Side-chain substitutions in a minibinder against an arsenical resistance operon repressor

The target was an arsenical resistance operon repressor from Pseudomonadota, with the sequence: MTQSNTKPTPKPSPDHAMSVMKDCIPIFTVLADENRHLILKLLLDNGKMNVNQLTDNLHLSRPAVSHHLKIMLSANAVSVEQIGKERFYGLAMKDEIERLGELVELMRVYCPSGQGG

The starting binder was an 87-residue minibinder, with the sequence: DHPAERGLARVYAGVVAAMEGDEAMRRELFRRFEGRTTIEQFDILIERLEQAIREAEGTDPDRAERLRRHLTLLKGLRFLVEIPEFQ

Folding the sequences together gives this model.
């Protein structure tokens, strides 16, 4: 029935901060593999690429590249577009970078960065 | 440095130090980050984790493995910070 209303508006709860952290897990999963870093760099440098083009630039088998792309697609790190009979992948990380920015801001509220020393 | 990405290395350094129970590492990193660009802060953190991994490999392989996973993710985050379209 009653809440404590005599205090200033509280910081966001630890549960909220954890929820934002959990929303970042898919992009952290993508970034936790060096081969996926190479795939992201290729897409940044060359624009959209299909599996064969990516494979030609990596020291991985085509099935391994395809497996990485499925992981990256399900995490929304890349998008796929059908062009003719080929599927082309491109970077799609704007929303994920914005979530990382939100996480940083929440961590500043809980752990002010300038006062740690 | 893009305002939204400023402080990301600092937040990540704080998280790693907390998970590893190493307050001394956190204080060292935060001191070294002062006056540095975002990219420089990531490079400082990467170098420090590489050193910690070398120190742990002979004596604490579980810690070394945890630190290697952090290092891989950190390199990915550094790549994201460099993307011009997200700056």
């Amino acid at each position: 029935m009653t809440q404590s209303n005599t205090k200033p508006t509280p910081k966001p709860s630890p549960d909220h901060a954890m929820s934002v952290m959990k929303d970042c897990i898919p992009i952290f999963t993508v970034l936790a593999d060096e081969n996926r870093h190479l795939i992201l760099k290729l897409l940044l440098d060359n624009g959209k690429m299909n599996v064969n083009q990516l494979t030609d630039n990596l020291h991985l088998s085509r099935p391994a590249v395809s497996h990485h792309l499925k992981i990256m697609l399900s995490a929304n790190a890349v998008s796929v577009e059908q062009i003719g009979k080929e599927r082309f992948y491109g970077l799609a990380m704007k929303d994920e970078i914005e979530r990382l920015g939100e996480l940083v801001e929440l961590m500043r509220v809980y752990c002010p960065s300038g006062q740690g020393g | 440095d893009h305002p939204a990405e400023r402080g990301l290395a600092r937040v990540y350094a704080g998280v790693v130090a907390a998970m590893e129970g190493d307050e001394a590492m956190r204080r060292e990193l935060f001191r070294r980050f002062e006056g540095r660009t975002t990219i420089e802060q990531f490079d400082i953190l990467i170098e420090r984790l590489e050193q910690a991994i070398r120190e742990a490999e002979g004596t604490d392989p579980d810690r070394a493995e945890r630190l290697r996973r952090h290092l891989t993710l950190l390199k990915g985050l550094r790549f994201l910070v460099e993307i011009p379209e997200f700056q």

The site was largely helical and nonpolar. In the starting model, the binder's fourth helix lay against target residues F28, L31, A32, D33, H37, L40, K41, L44, M93 and I97, while its first helix met target V104 and M107. No experiments were involved: all structures and binding effects were computed predictions. Each variant was compared with the baseline, the best design up to that point.

When introduced into the starting binder, R26→L and G76→I impaired predicted binding. Binder R26 had made no steady target contact, and G76, in the fourth helix, had only grazed target L31 and H37. A branched side chain may not have fitted where glycine allowed a close approach, but the variant could not be placed reliably, and neither substitution was tested alone. Both were dropped.

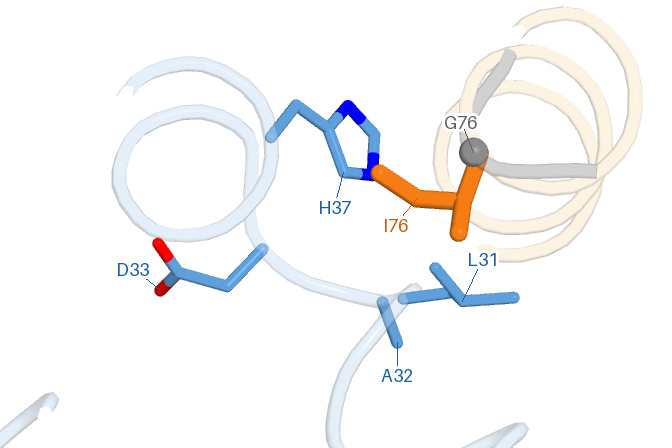
G76→I laid onto the earlier pose near target L31, A32, D33 and H37, with the old side chain gray, the new one orange and target residues blue. Dashes in these pictures mark polar contacts in a single prediction; the text goes by what most predictions agree on, which may be fewer bonds.

E5→L made the binder a far tighter one in the prediction. The glutamate, in the loop before the first helix, had scarcely reached target I97, whereas leucine packed against both I97 and L100. Binder H2 also gained contact with target I97, and binder R10 with target Q115. Leucine probably covered this nonpolar patch without the cost of stripping water from a charged group. This variant became the baseline.

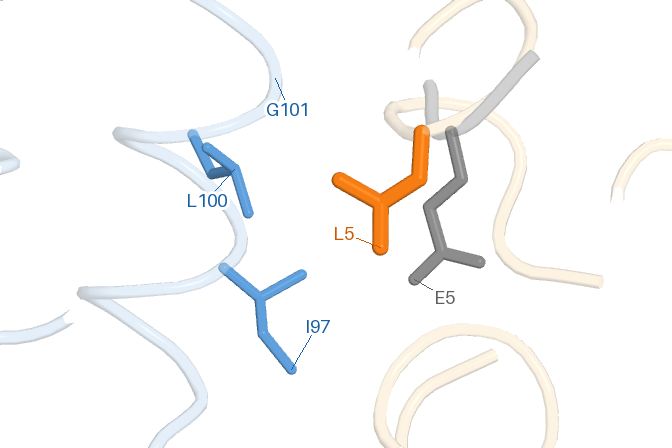
E5→L beside target I97, L100 and G101.

Under L77→A and R78→E, computed affinity fell steeply. Binder L77 had rested on target F28 and L31, while R78 had no lasting partner on the target. Loss of the leucine's nonpolar bulk was a plausible cause, although the charge reversal could have contributed, and the variant gave no dependable structure of the complex. The baseline stood.

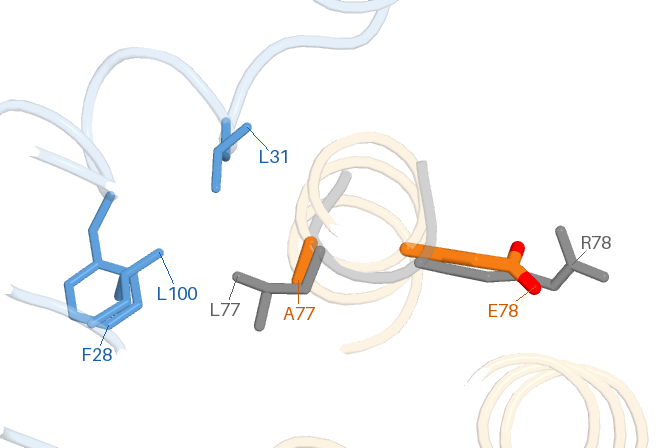
L77→A and R78→E with target F28, L31 and L100.

The effect of L73→F was to reduce predicted binding. Phenylalanine met target F28 and L31, as leucine had, but binder L77 lost its contact with target L31, and binder R10 with target Q115. In this setting the rigid ring may have disturbed its neighbors' packing. Leucine was retained.

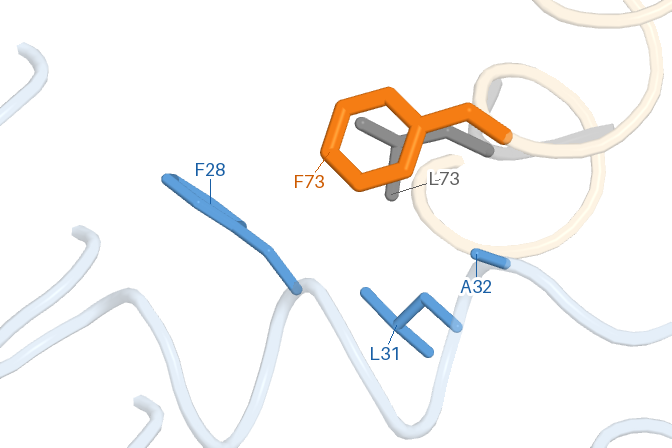
L73→F against target F28, L31 and A32.

Once G7→V was in the sequence, modelled affinity was much lower. Glycine, in the binder's opening loop, had only brushed target V104. Valine packed against target V104 and R108, but the contacts of binder H2 with target I97 and binder R10 with target Q115 disappeared. The loop may have depended on glycine's small size or backbone freedom, and the substitution was discarded.

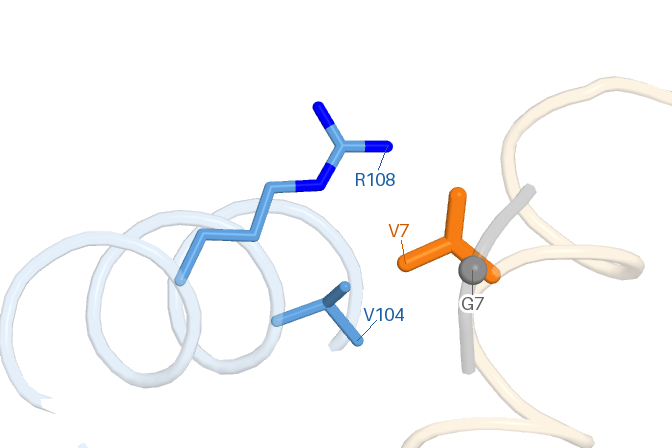
G7→V beside target V104 and R108.

Placed in the baseline, I83→F impaired predicted binding and was not kept. The ring preserved this fourth-helix position's contact with target L44 and also reached target L91, so the contacts did not explain the decline.

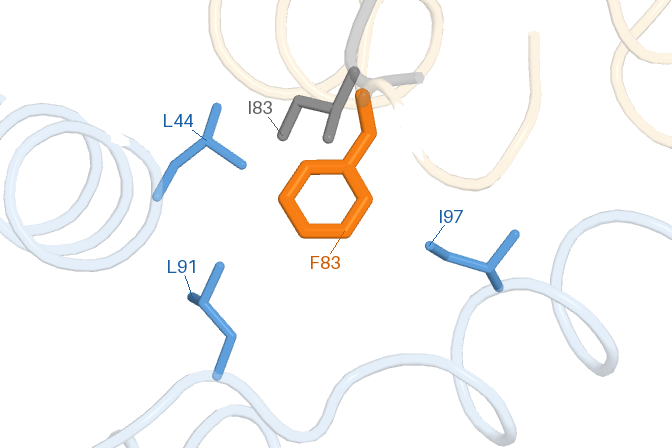
I83→F among target L44, L91 and I97.

F86→A yielded what was expected to be a tighter binder. Phenylalanine, at the end of the fourth helix, had lain against target M93. Alanine made no steady contact, and binder I83 lost its hold on target L44. These losses did not account for the gain, though the bulky ring may have hindered the seating of the helix. The variant became the baseline.

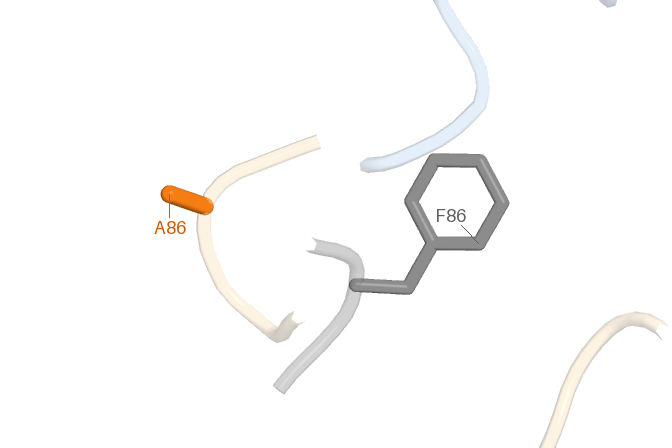
F86→A, with the old binder laid onto the new pose and no target residue near enough to draw.

Under L5→H and L80→Y, predicted affinity dropped sharply. Binder L5 had covered target I97 and L100, and binder L80 had lain against target L31 and M93. Both substitutions put rings bearing polar atoms where leucines had met nonpolar surface, a likely mismatch. No trustworthy binding arrangement emerged, and the two effects could not be separated. Both leucines stayed.

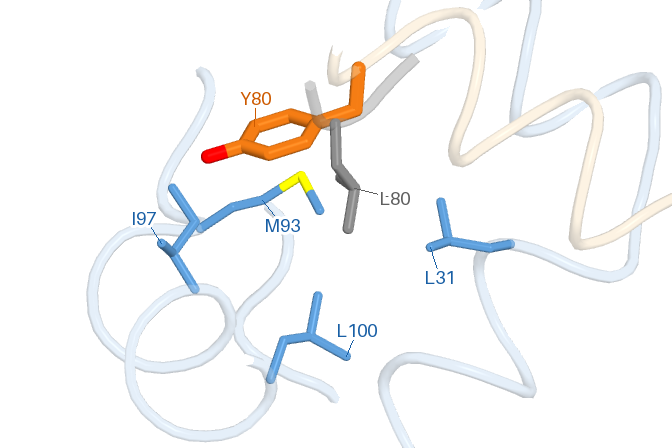
L80→Y with target L31, M93, I97 and L100.

What F79→L did was boost computed binding. Phenylalanine had contacted target L40, K41 and L44, whereas leucine settled against H37 and K41. Binder E82 formed a salt bridge with target K41, and binder I83 gained packing against target L91 and I97. The smaller side chain apparently let the next turn of the helix engage the target. It was carried forward.

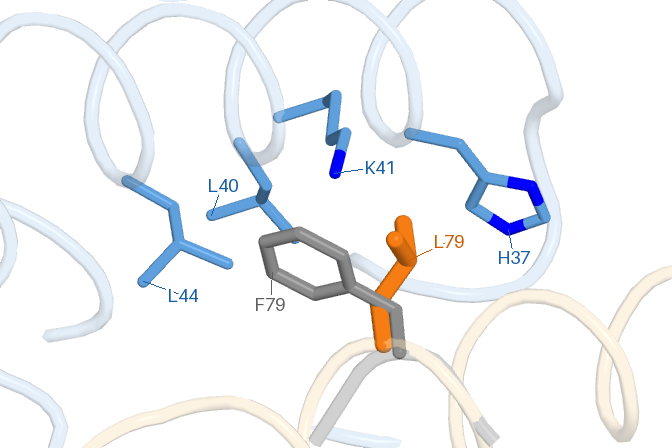
F79→L beside target H37, L40, K41 and L44.

With L73→E in the sequence, predicted affinity was lower. Glutamate kept the contact with target F28 but lost that with L31, and new packing of binder L77 against target F28 did not compensate. A carboxylate was probably costly to bury on this nonpolar patch. The baseline was unchanged.

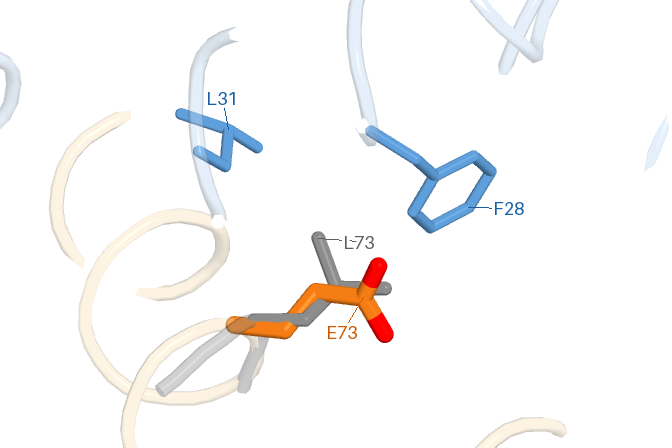
L73→E against target F28 and L31.

Introduced together, L73→M and E85→N had no appreciable effect on predicted binding. Methionine kept the contacts with target F28 and L31 and extended to A32. Asparagine gave up the glutamate's marginal contact with target K94, and a backbone hydrogen bond between binder Q87 and that lysine was lost. A gain and a loss may have cancelled, or both changes may have been neutral. The pair was not adopted.

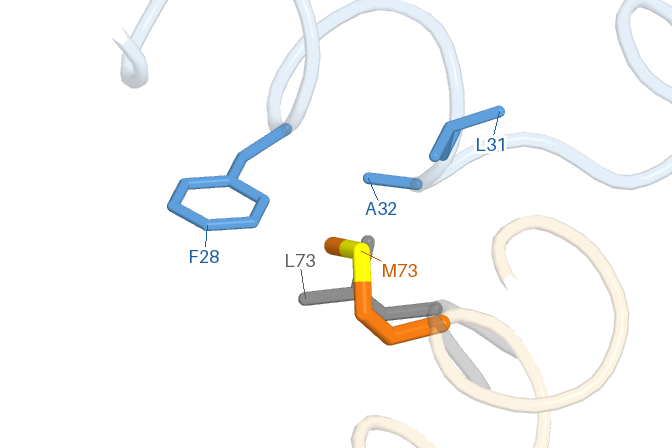
L73→M against target F28, L31 and A32.

H2→S left the binder neither tighter nor looser in the prediction. Serine lost the histidine's packing against target I97, and binder Q87 lost its hydrogen bond to target K94. Meanwhile binder L77, E85 and A86 gained contacts with target F28, K94 and I97, respectively. Histidine thus seemed dispensable, although it remained in the baseline.

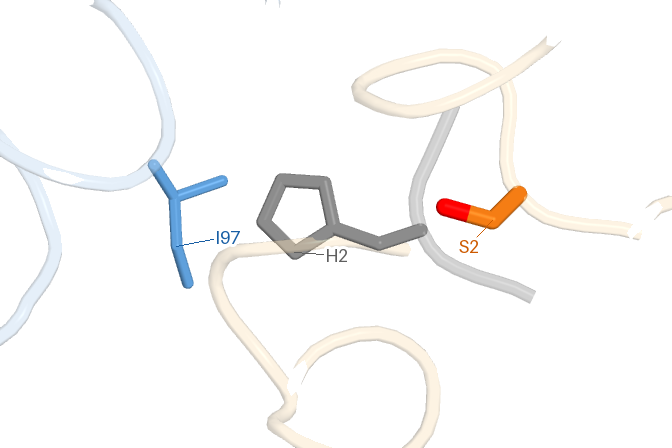
H2→S near target I97.

Under V11→L and L73→F, computed affinity held about steady. In the first helix, leucine added target V104 to the valine's contact with M107, while position 73 stayed on target F28 and L31. Binder T72 lost its contacts with target A32 and H37, and binder I83 replaced L80 against target M93. Since L73→F alone had been unfavorable, L11 may have offset it, but the baseline had also changed in between. Neither was kept.

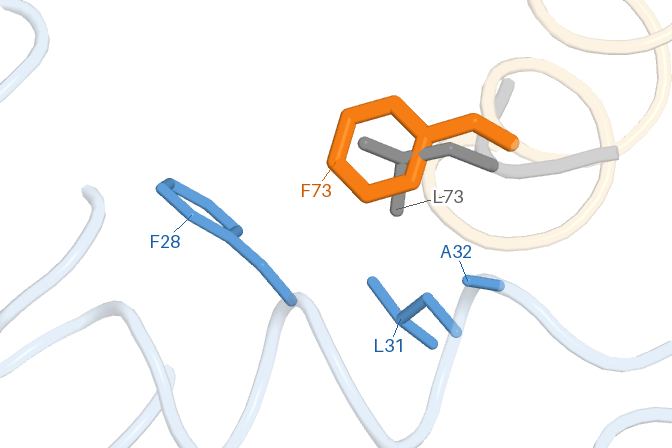
L73→F beside target F28, L31 and A32.

The joint effect of L73→M and P84→A was to boost predicted binding. Methionine again added target A32 to F28 and L31. Binder P84 had only skimmed target L44, whereas alanine packed against target I97. Binder L80 also reached target I97, and binder I83 regained target L44. The gain came despite the loss of binder H2's packing on target I97, T72's hydrogen bond to target H37 and E82's salt bridge with target K41. Proline lacks the amide hydrogen that helices use for hydrogen bonding, so alanine may have made the fourth helix more regular, but neither substitution was isolated. Both entered the baseline.

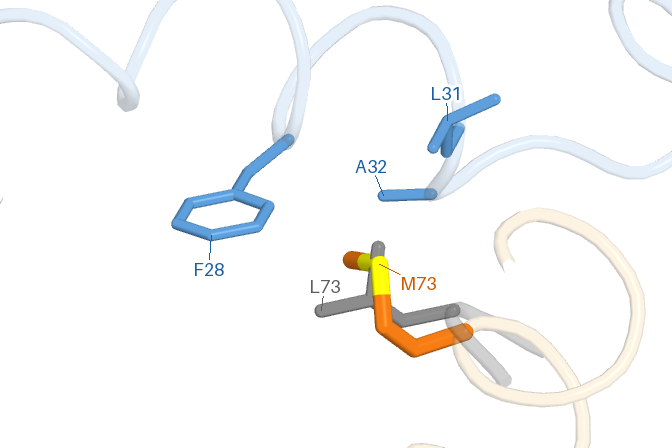
L73→M with target F28, L31 and A32.

Once A4→G and R26→K were present, modelled affinity was essentially unchanged. Before and after, binder position 4 only grazed target G101, and position 26 target S113. Both appeared peripheral, and the substitutions were set aside.

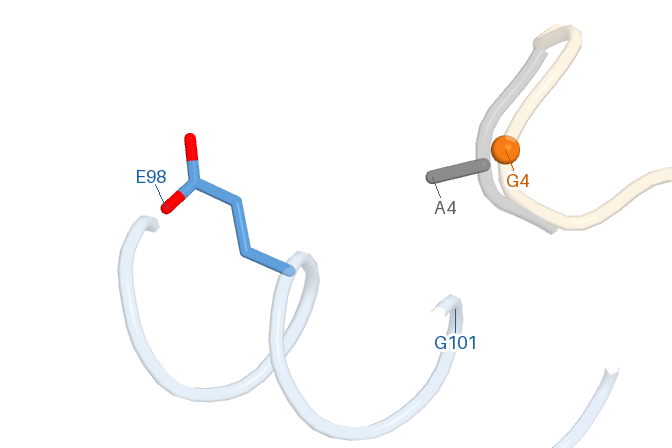
A4→G near target E98 and G101.

When introduced into the baseline, I39→A made little difference to predicted binding. Neither side chain at this third-helix position held a target contact. Elsewhere, binder E82 recovered its salt bridge with target K41 and met target L44, but also approached the like charge of target D45, while binder L80 lost target L31. These shifts may have balanced out. Isoleucine was retained.

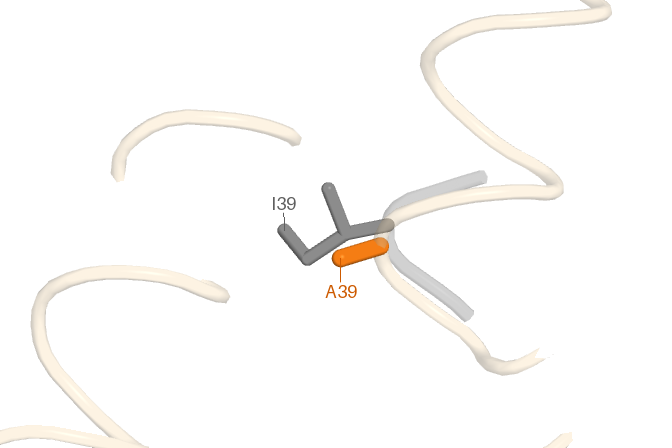
I39→A, with no target residue close enough to be shown.

L79→F with E82→R gave what was predicted to be a looser binder. Leucine had contacted target H37, L40 and K41, and the restored phenylalanine exchanged H37 for L44, which binder I83 no longer reached. Arginine lost the glutamate's faint contacts with target K41 and L44. The result agreed with the earlier preference for leucine at 79, though repulsion between the arginine and target K41 may have contributed. The pair was rejected.

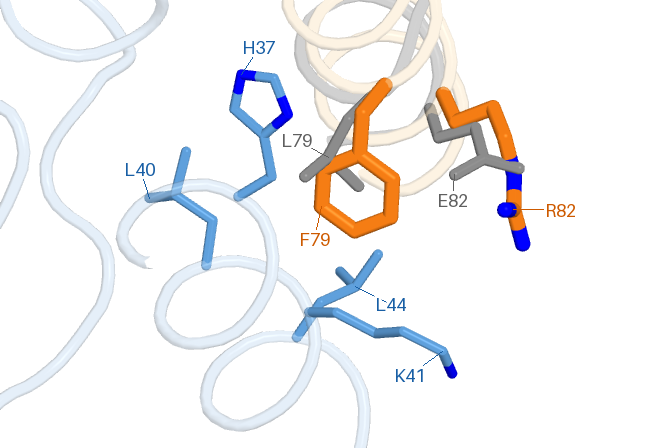
L79→F and E82→R beside target H37, L40, K41 and L44.

The best design overall carried E5→L, L73→M, F79→L, P84→A and F86→A. It was predicted to bind far better than the starting binder, through a confidently modelled interface, and had the sequence: DHPALRGLARVYAGVVAAMEGDEAMRRELFRRFEGRTTIEQFDILIERLEQAIREAEGTDPDRAERLRRHLTMLKGLRLLVEIAEAQ

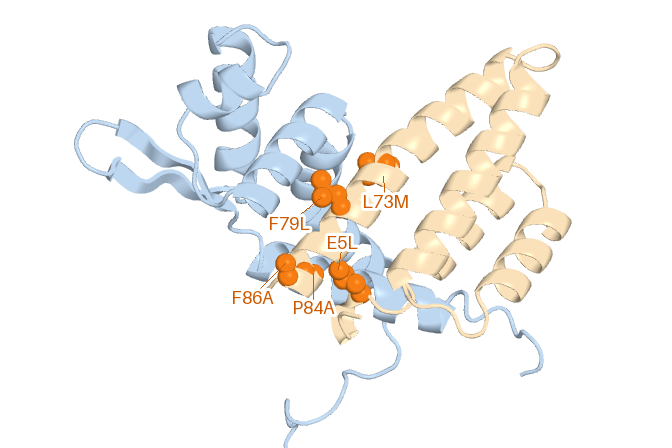
The final complex, with the target pale blue, the binder pale orange and the side chains that differ from the start as orange spheres.

The predictions favored a binder that covered this target's nonpolar surface with medium-sized, non-aromatic side chains. Near the binder's amino terminus, that meant leucine at 5 against target I97 and L100, the clearest single gain, with glycine kept at 7. Binder L8 and V11 extended the coverage to target V104 and M107. On the fourth helix, it meant leucine or methionine at 73 and leucine at 77 over the patch formed by target F28 and L31, and leucine at 79 against target H37, L40 and K41. Binder L80 bridged target L31, M93 and I97, and binder I83 met target L44 and L91. Alanine was favored at 86 and, in company with M73, at 84.

The predictions disfavored glutamate at binder positions 5 and 73, valine at 7, and phenylalanine at 79, 83 and 86, as well as at 73 when introduced alone. Paired substitutions also cast doubt on bulk at 76, a shortened side chain at 77, polar rings at 5 and 80, and positive charge at 82. Across the series, a side chain's fit with its neighbors appeared to matter more than how much of the target it could reach.